The target is a bacterial ribosomal subunit interface protein, possibly a single domain of it. The site is a mostly helical surface at the edge of a strand, where lysines and acidic residues surround several hydrophobic side chains. Every structure here is computed, and every statement about binding is inferred from those models rather than measured.

Target sequence: MDIRIQSLKFDADTKLITFIEKKLAKLPKYYDEIRSIEVNLSLLPDFENKKVQFKIFIPGNDLVVERHSSRFEDAVIDCISVLKDLLVKVKEKKREI

The starting binder is an antibody Fv with heavy (HC) and light (LC) chains, each numbered sequentially: VH: DVQLQESGPGLVKPSQSLSLTCTVTGYSITRHGTFNWIRQFPGNKLEWMGYINYVGITIYNPSLKSRISITRDTSKNQFFLQLNSVTTEDTATYYCAIITSFGGYWGQGTLVTVSA VL: DIVLTQSPTIMSVSPGEKVTLTCSASSSVDSYDFYWYQQKPGSSPKVWIYSASNLASGVPARFSGSGSGTSYSLTISSMEAEDAASYFCLQGDDRPYTFGGGTKLELK

Computed backbone of the complex, before any changes:
């Protein structure tokens, strides 16, 4: 499982990168066929301007979730919560077959 | 100051549907977290029934999946439980709850009795 | 399903004594998604500890939480009468979410 974390026009804090990596390392627990994960960190021009986008590449599906918040960590947590639910839905459909 | 308030009928007849509303103040149901229904049986056992998340995806306990529906109205900041085909075994105190990685909030609960 | 086991079902403790409540999971739980709840008779459960070790707002400093993987604990450094309640663990890591059976903590 390849993980790629990118930040646009700024240098992401090492603590933030480590936080994201820890959360992503646990996603295979929910679905074991994740091929790669792409994380894009960016800054918006307005309030609550920390944006995070996750792209999850799995066989037959690409999952994309994004949020913005006043803090990257909060946006990451919001994205991870949805990714877990999406992966649970993918796993449930696979088991019905 | 986050508050959750359950509302709905306290008595339901067998084979009918149980319908509850959770009204949330001080917390947006579209912000983050999961918006859960949890019940506590006589004898204090807790059972997670399911949730609707902040983007509207529902996840249900497999033990209930054929009978349960959770929906929301984001304009009223409310989410709802419907449990179909109830029996006396569905008699419990029903709670709505917000669960987040930073904590959580529970309503006071409402007793629903299923009796002829 | 992840089964959470709390034992014993009832624990009696003298005032001032150290209390340790345990919760064992049938498989590994992300500590970030592990919770303790306190419930007094006639009241709803209240979040007591979140993310395994963080005290919820208003929880006295004599409480602490620890653990990871399959083993978690809640500790009261010195038992007080107001701490008598039932304590439940919850995992929110895997679906379905599951609760432990609870431990009723009583004052001797």
């Amino acid at each position: 499982m390849d993980i790629r974390i990118q930040s646009l026009k700024f240098d992401a804090d090492t603590k933030l990168i480590t936080f994201i990596e820890k959360k992503l390392a646990k996603l295979p627990k929910y679905y074991d066929e994740i091929r790669s994960i792409e994380v894009n960190l960016s800054l918006l021009p307005d309030f609550e301007n920390k944006k995070v986008q996750f792209k999850i590449f799995i066989p037959g599906n690409d999952l994309v979730v994004e949020r913005h918040s006043s803090r990257f960590e909060d946006a990451v947590i919001d994205c991870i919560s949805v990714l877990k639910d999406l992966l649970v839905k993918v796993k449930e459909k696979k088991r019905e077959i | 100051d986050v508050q959750l308030q359950e509302s709905g009928p306290g008595l339901v007849k067998p084979s009918q549907s149980l319908s509850l509303t959770c009204t949330v103040t001080g917390y947006s149901i579209t912000r983050h977290g999961t918006f859960n229904w949890i019940r506590q049986f006589p004898g204090n056992k807790l059972e997670w029934m399911g949730y609707i998340n902040y983007v509207g995806i529902t996840i249900y306990n497999p033990s209930l999946k054929s009978r349960i529906s959770i929906t929301r109205d984001t304009s009223k900041n409310q989410f709802f439980l419907q449990l179909n085909s109830v029996t006396t075994e569905d008699t419990a105190t029903y709670y709505c709850a917000i669960i987040t990685s930073f904590g959580g909030y529970w309503g006071q609960g409402t007793l629903v009795t299923v009796s002829a | 399903d992840i089964v959470l086991t709390q034992s014993p079902t009832i624990m009696s403790v003298s005032p001032g004594e150290k209390v340790t409540l345990t919760c064992s999971a049938s498989s590994s739980v992300d500590s970030y998604d592990f919770y303790w709840y306190q419930q007094k008779p006639g009241s709803s459960p209240k979040v007591w500890i979140y993310s395994a070790s963080n005290l919820a707002s208003g929880v006295p400093a004599r409480f602490s939480g620890s653990g990871s993987g399959t083993s978690y604990s809640l500790t009261i450094s010195s038992m007080e009468a107001e701490d008598a309640a039932s304590y439940f663990c919850l995992q929110g890591d895997d679906r379905p979410y599951t609760f432990g059976g609870g431990t009723k903590l009583e004052l001797k």

At the start, HC CDR-H2 covers target V82, D85, L86, V88 and K89. The LC loops face target K23, K26, K29, Y30 and K84.

Trial 1 pairs HC Y51R with LC S28E, and predicted binding is much weaker. HC Y51 had hydrogen-bonded to and rested against target D85, while LC S28 only grazed target K29. Both new charges look complementary to those neighbors, but the complex cannot be modelled reliably, so neither change can be singled out.

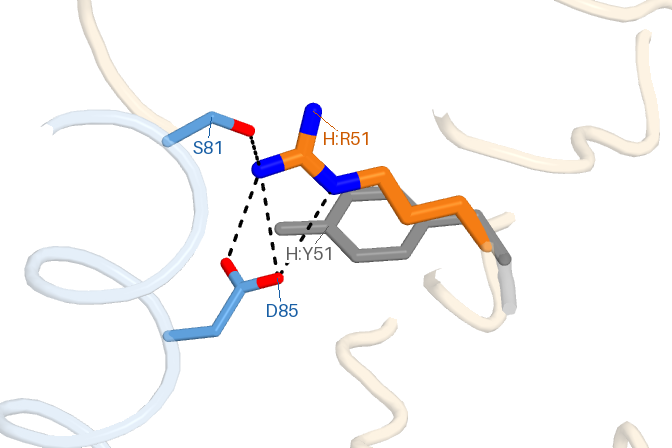
HC Y51R beside target S81 and D85, with the old side chain gray, the new one orange and target residues blue. Dashes in these pictures mark polar contacts in a single prediction; the text follows the consensus of the predictions, so the two can differ.

Trial 2, HC I57V with HC F102A, ranks lower. The shorter valine still meets target D85 and K89 but no longer reaches L86, and alanine gives up the phenylalanine's contact with target I77. LC D33 also switches its salt bridge from target K84 to K23. Reduced hydrophobic contact is a plausible cost, though either change could be responsible.

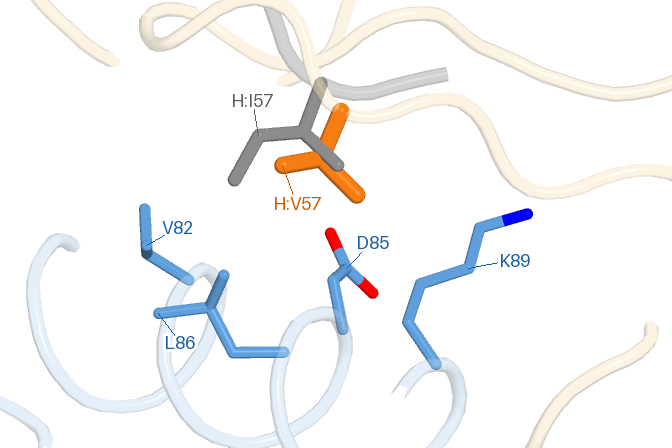
HC I57V with target V82, D85, L86 and K89.

In trial 3, HC I59L and LC S28M together are predicted to be very harmful. HC I59 had lain against target D85 and V88, whereas LC S28 sat at the rim near target K29. Leucine keeps the hydrophobicity but branches differently, which might spoil the fit. With no dependable pose and both changes present, that remains a guess.

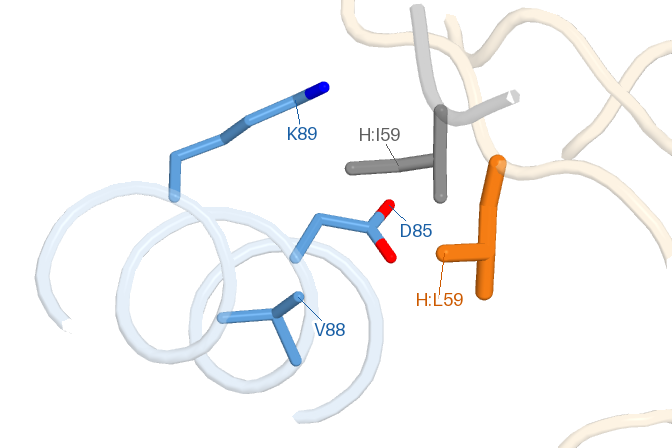
HC I59L with target D85, V88 and K89.

Trial 4 makes LC D94M in CDR-L3, and it ranks higher. The aspartate hardly reached target Y30, but methionine lies against both that ring and target K29. A flexible nonpolar side chain probably suits the aromatic face and the lysine's hydrocarbon stem. Next door, LC D93 trades a backbone hydrogen bond with target Y30 for one with K84. This becomes the best design so far.

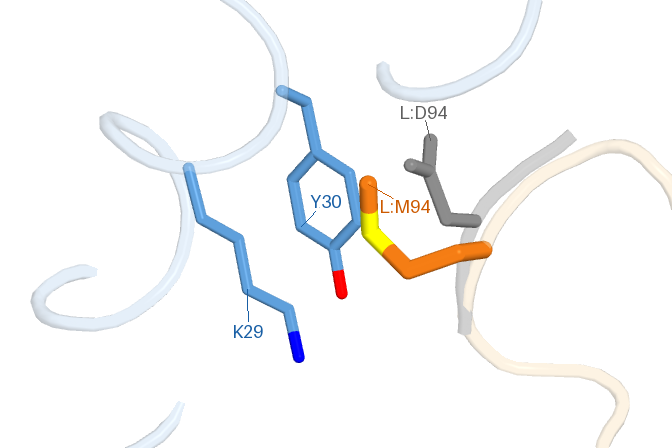
LC D94M with target K29 and Y30.

Trial 5 tests HC I59R alone, and the design ranks far lower. No reliable pose emerges to replace the isoleucine's contacts with target D85 and V88. A long, charged side chain may be a poor partner for V88, especially with target K89 nearby.

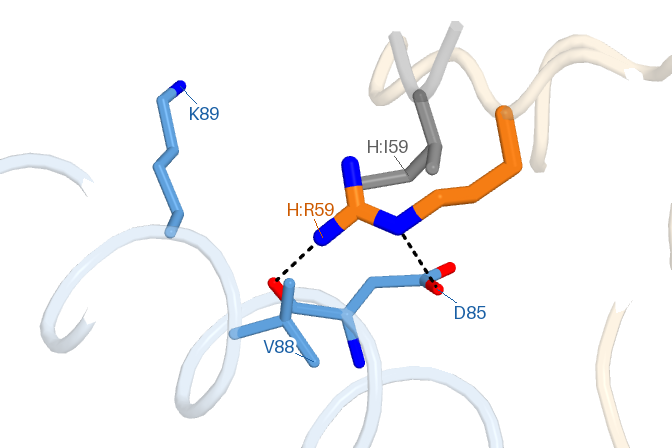
HC I59R with target D85, V88 and K89.

With HC F102K and LC M94S in trial 6, predicted binding is weaker. HC F102 had only brushed target D74 and I77, and the lysine puts a positive charge near target R71. Serine loses the methionine's snug contact with target K29 and Y30, and LC D93 lets go of target K84. Both repulsion and lost packing could contribute.

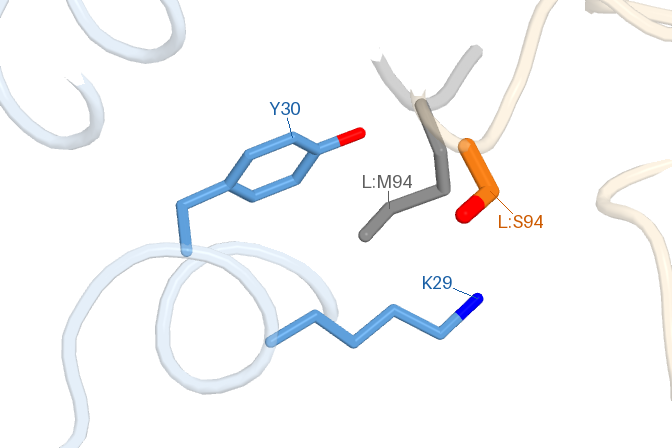
LC M94S with target K29 and Y30.

Trial 7 combines LC G92P and LC D93E, which are predicted to be strongly harmful. The glycine's faint contact with target K84 disappears. Glutamate keeps the salt bridge to target K29 but loses the aspartate's bonds to K84, and LC D33 loses its K84 salt bridge too. The rigid proline or the longer acid may upset the loop geometry, since keeping the charge is not enough here.

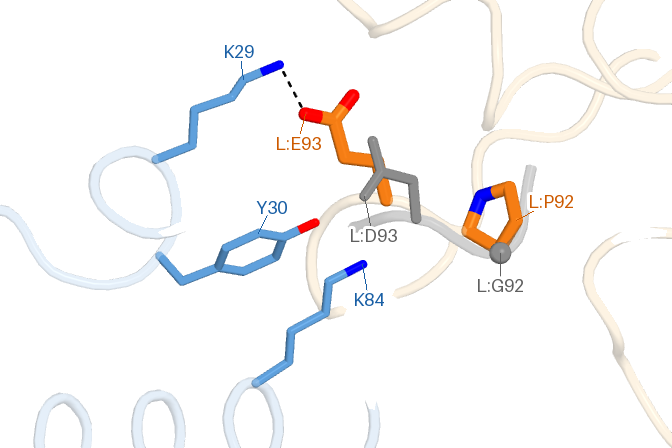
LC D93E and LC G92P with target K29, Y30 and K84.

Trial 8, LC D30H in CDR-L1, ranks far lower. The aspartate had formed salt bridges with target K23 and K26, which a mostly neutral histidine cannot replace. The resulting pose is too uncertain to read, but loss of that charge pairing is the likely cause.

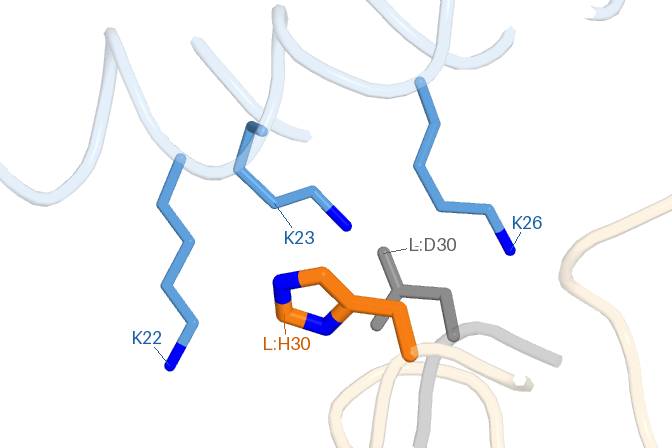
LC D30H with target K22, K23 and K26.

Trial 9 brings in HC Y54E and HC S101R, and predicted binding is stronger. HC Y54 had leaned on target R67 and V82 and hydrogen-bonded to the D78 backbone. Glutamate forms a salt bridge with R67 and still touches V82, although HC V55 loses its own contact there. In CDR-H3, where serine scarcely met target I77, arginine lies along D74 and I77 and forms salt bridges with D74 and D78. Each change supplies a complementary charge, so the credit cannot be divided. Both join LC M94 in the best design so far.

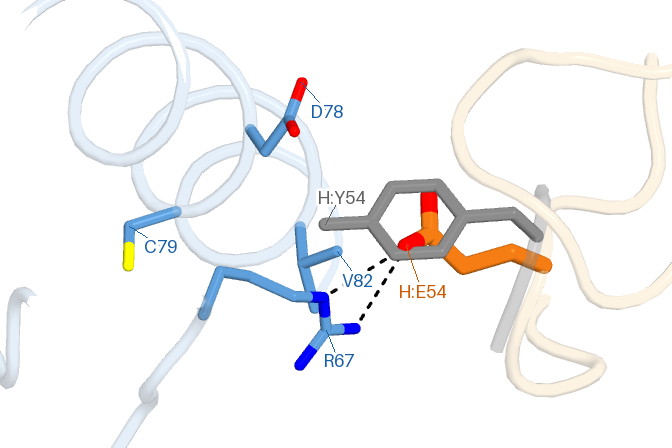
HC Y54E with target R67, D78, C79 and V82.

Trial 10 repeats LC D30H on this background, and it ranks lower. Histidine rests against target K23, but the salt bridges from this position to K23 and K26 are gone. LC D33 picks up K23, while LC D93 loses its K29 salt bridge and a hydrogen bond to Y30. The penalty is milder than in trial 8, perhaps because the new HC charge pairs hold the pose.

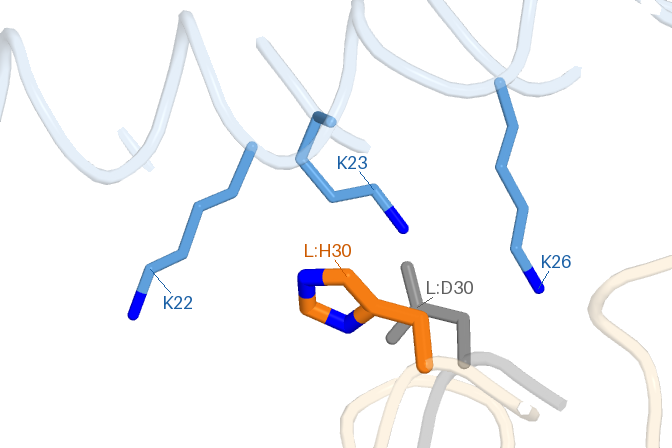
LC D30H on the updated design, with target K22, K23 and K26.

In trial 11, LC D93F is predicted to be harmful. The aspartate had bridged target K29 and K84 and hydrogen-bonded to Y30. Phenylalanine settles against target K26 and keeps a backbone bond to Y30, but the salt bridges vanish and LC M94 comes away from K29. The new packing apparently does not repay the lost polar network.

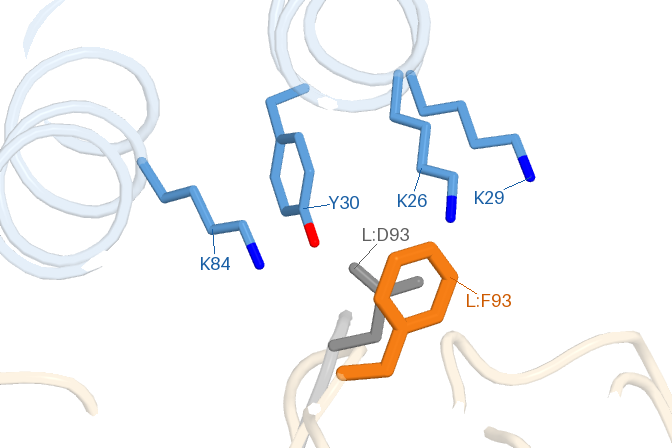
LC D93F with target K26, K29, Y30 and K84.

Trial 12 makes HC Y51R by itself, and it ranks about the same. Arginine replaces the tyrosine's hydrogen bond to target D85 with a salt bridge, but sits close to the like-charged K84. LC R95 gains a salt bridge to target E92, while the HC N53 bond to D85 and the LC D93 bridge to K84 are among the losses. These shifts seem to cancel, and the tyrosine stays. The large drop in trial 1 may therefore reflect LC S28E or the earlier background.

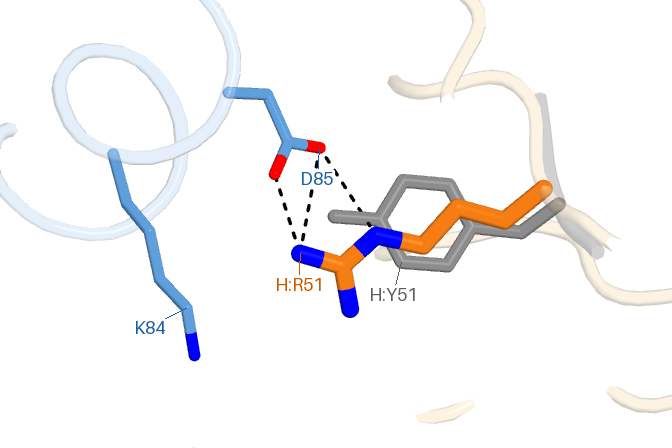
HC Y51R with target K84 and D85.

For trial 13, HC N53I with LC M94F, predicted binding is far weaker. Isoleucine cannot make the asparagine's hydrogen bond to target D85, and nearby HC E54 and I57 lose packing on target V82 and D85, respectively. Phenylalanine still covers target K29 and Y30 as methionine did. The contacts point toward the HC change, but it is not tested alone.

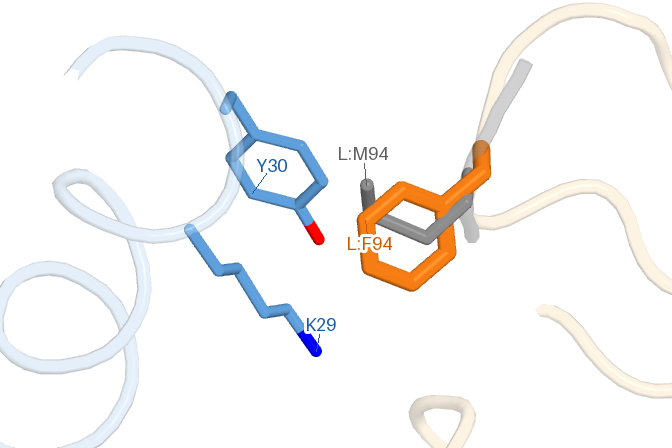
LC M94F with target K29 and Y30.

Trial 14 combines HC F102M and LC Y32T, which are predicted to be helpful. HC F102 was only skimming target D74, and methionine makes no lasting contact. LC Y32 had covered target F19, K23 and I77, whereas threonine just hydrogen-bonds to K23. The contacts do not readily explain a gain from giving up that packing. Both changes enter the best design so far.

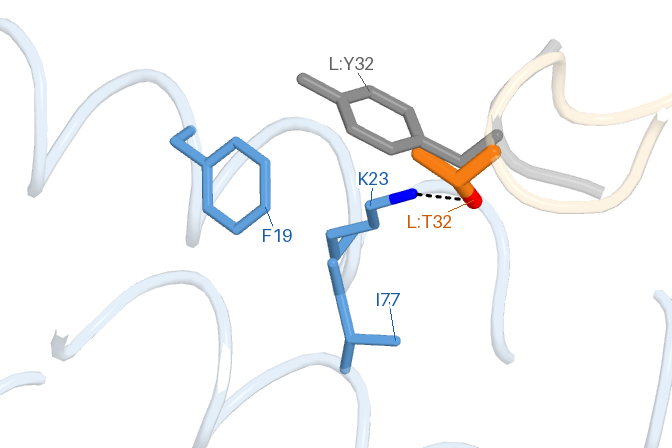
LC Y32T with target F19, K23 and I77.

Trial 15, HC R101H with LC D93W, ranks lower. Histidine keeps contact with target D74 and I77, but offers D74 and D78 hydrogen bonds in place of salt bridges. Tryptophan spreads over target K26, Y30 and K84, giving up the salt bridges to K29 and K84. Both changes remove charge pairs, and either could account for the decline.

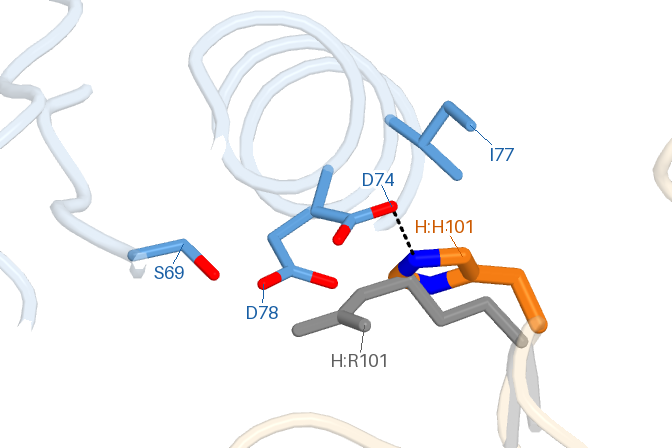
HC R101H with target S69, D74, I77 and D78.

The best design overall comes from trial 14 and carries HC Y54E, S101R and F102M with LC Y32T and D94M. It ranks far higher than the start, and its interface is modelled with confidence.

Final sequence: VH: DVQLQESGPGLVKPSQSLSLTCTVTGYSITRHGTFNWIRQFPGNKLEWMGYINEVGITIYNPSLKSRISITRDTSKNQFFLQLNSVTTEDTATYYCAIITRMGGYWGQGTLVTVSA VL: DIVLTQSPTIMSVSPGEKVTLTCSASSSVDSTDFYWYQQKPGSSPKVWIYSASNLASGVPARFSGSGSGTSYSLTISSMEAEDAASYFCLQGDMRPYTFGGGTKLELK

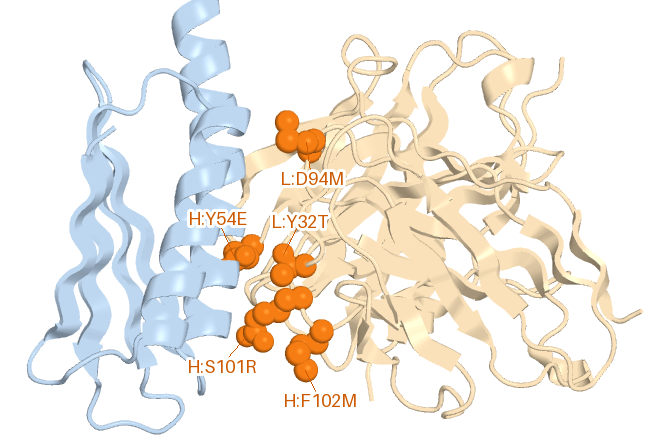
The whole final complex, with the target pale blue, the binder pale orange and side chains that differ from the start as orange spheres.

The predictions favor a binder that matches this target's charges patch by patch. Aspartates at LC 30 and LC 93 meet target K23 and K26, and K29 and K84, respectively, with LC D33 also pairing with K84. Arginine at HC 101 for target D74 and D78 and glutamate at HC 54 for target R67 are favored as a pair. Target D85 takes polar partners in HC Y51, HC N53 and LC R95, and arginine at HC 51 brings no net benefit.

Among these charges, the models favor well-fitted nonpolar side chains: methionine at LC 94 against target K29 and Y30, and isoleucines at HC 57 and HC 59 over target L86 and V88. The aromatic rings at HC 102 and LC 32 appear dispensable when replaced together by methionine and threonine. The predictions argue against histidine at LC 30, bulky aromatics at LC 93 and arginine at HC 59. Less certainly, because they are tested only alongside other changes, they also disfavor proline at LC 92, isoleucine at HC 53 and lysine at HC 102 near target R71.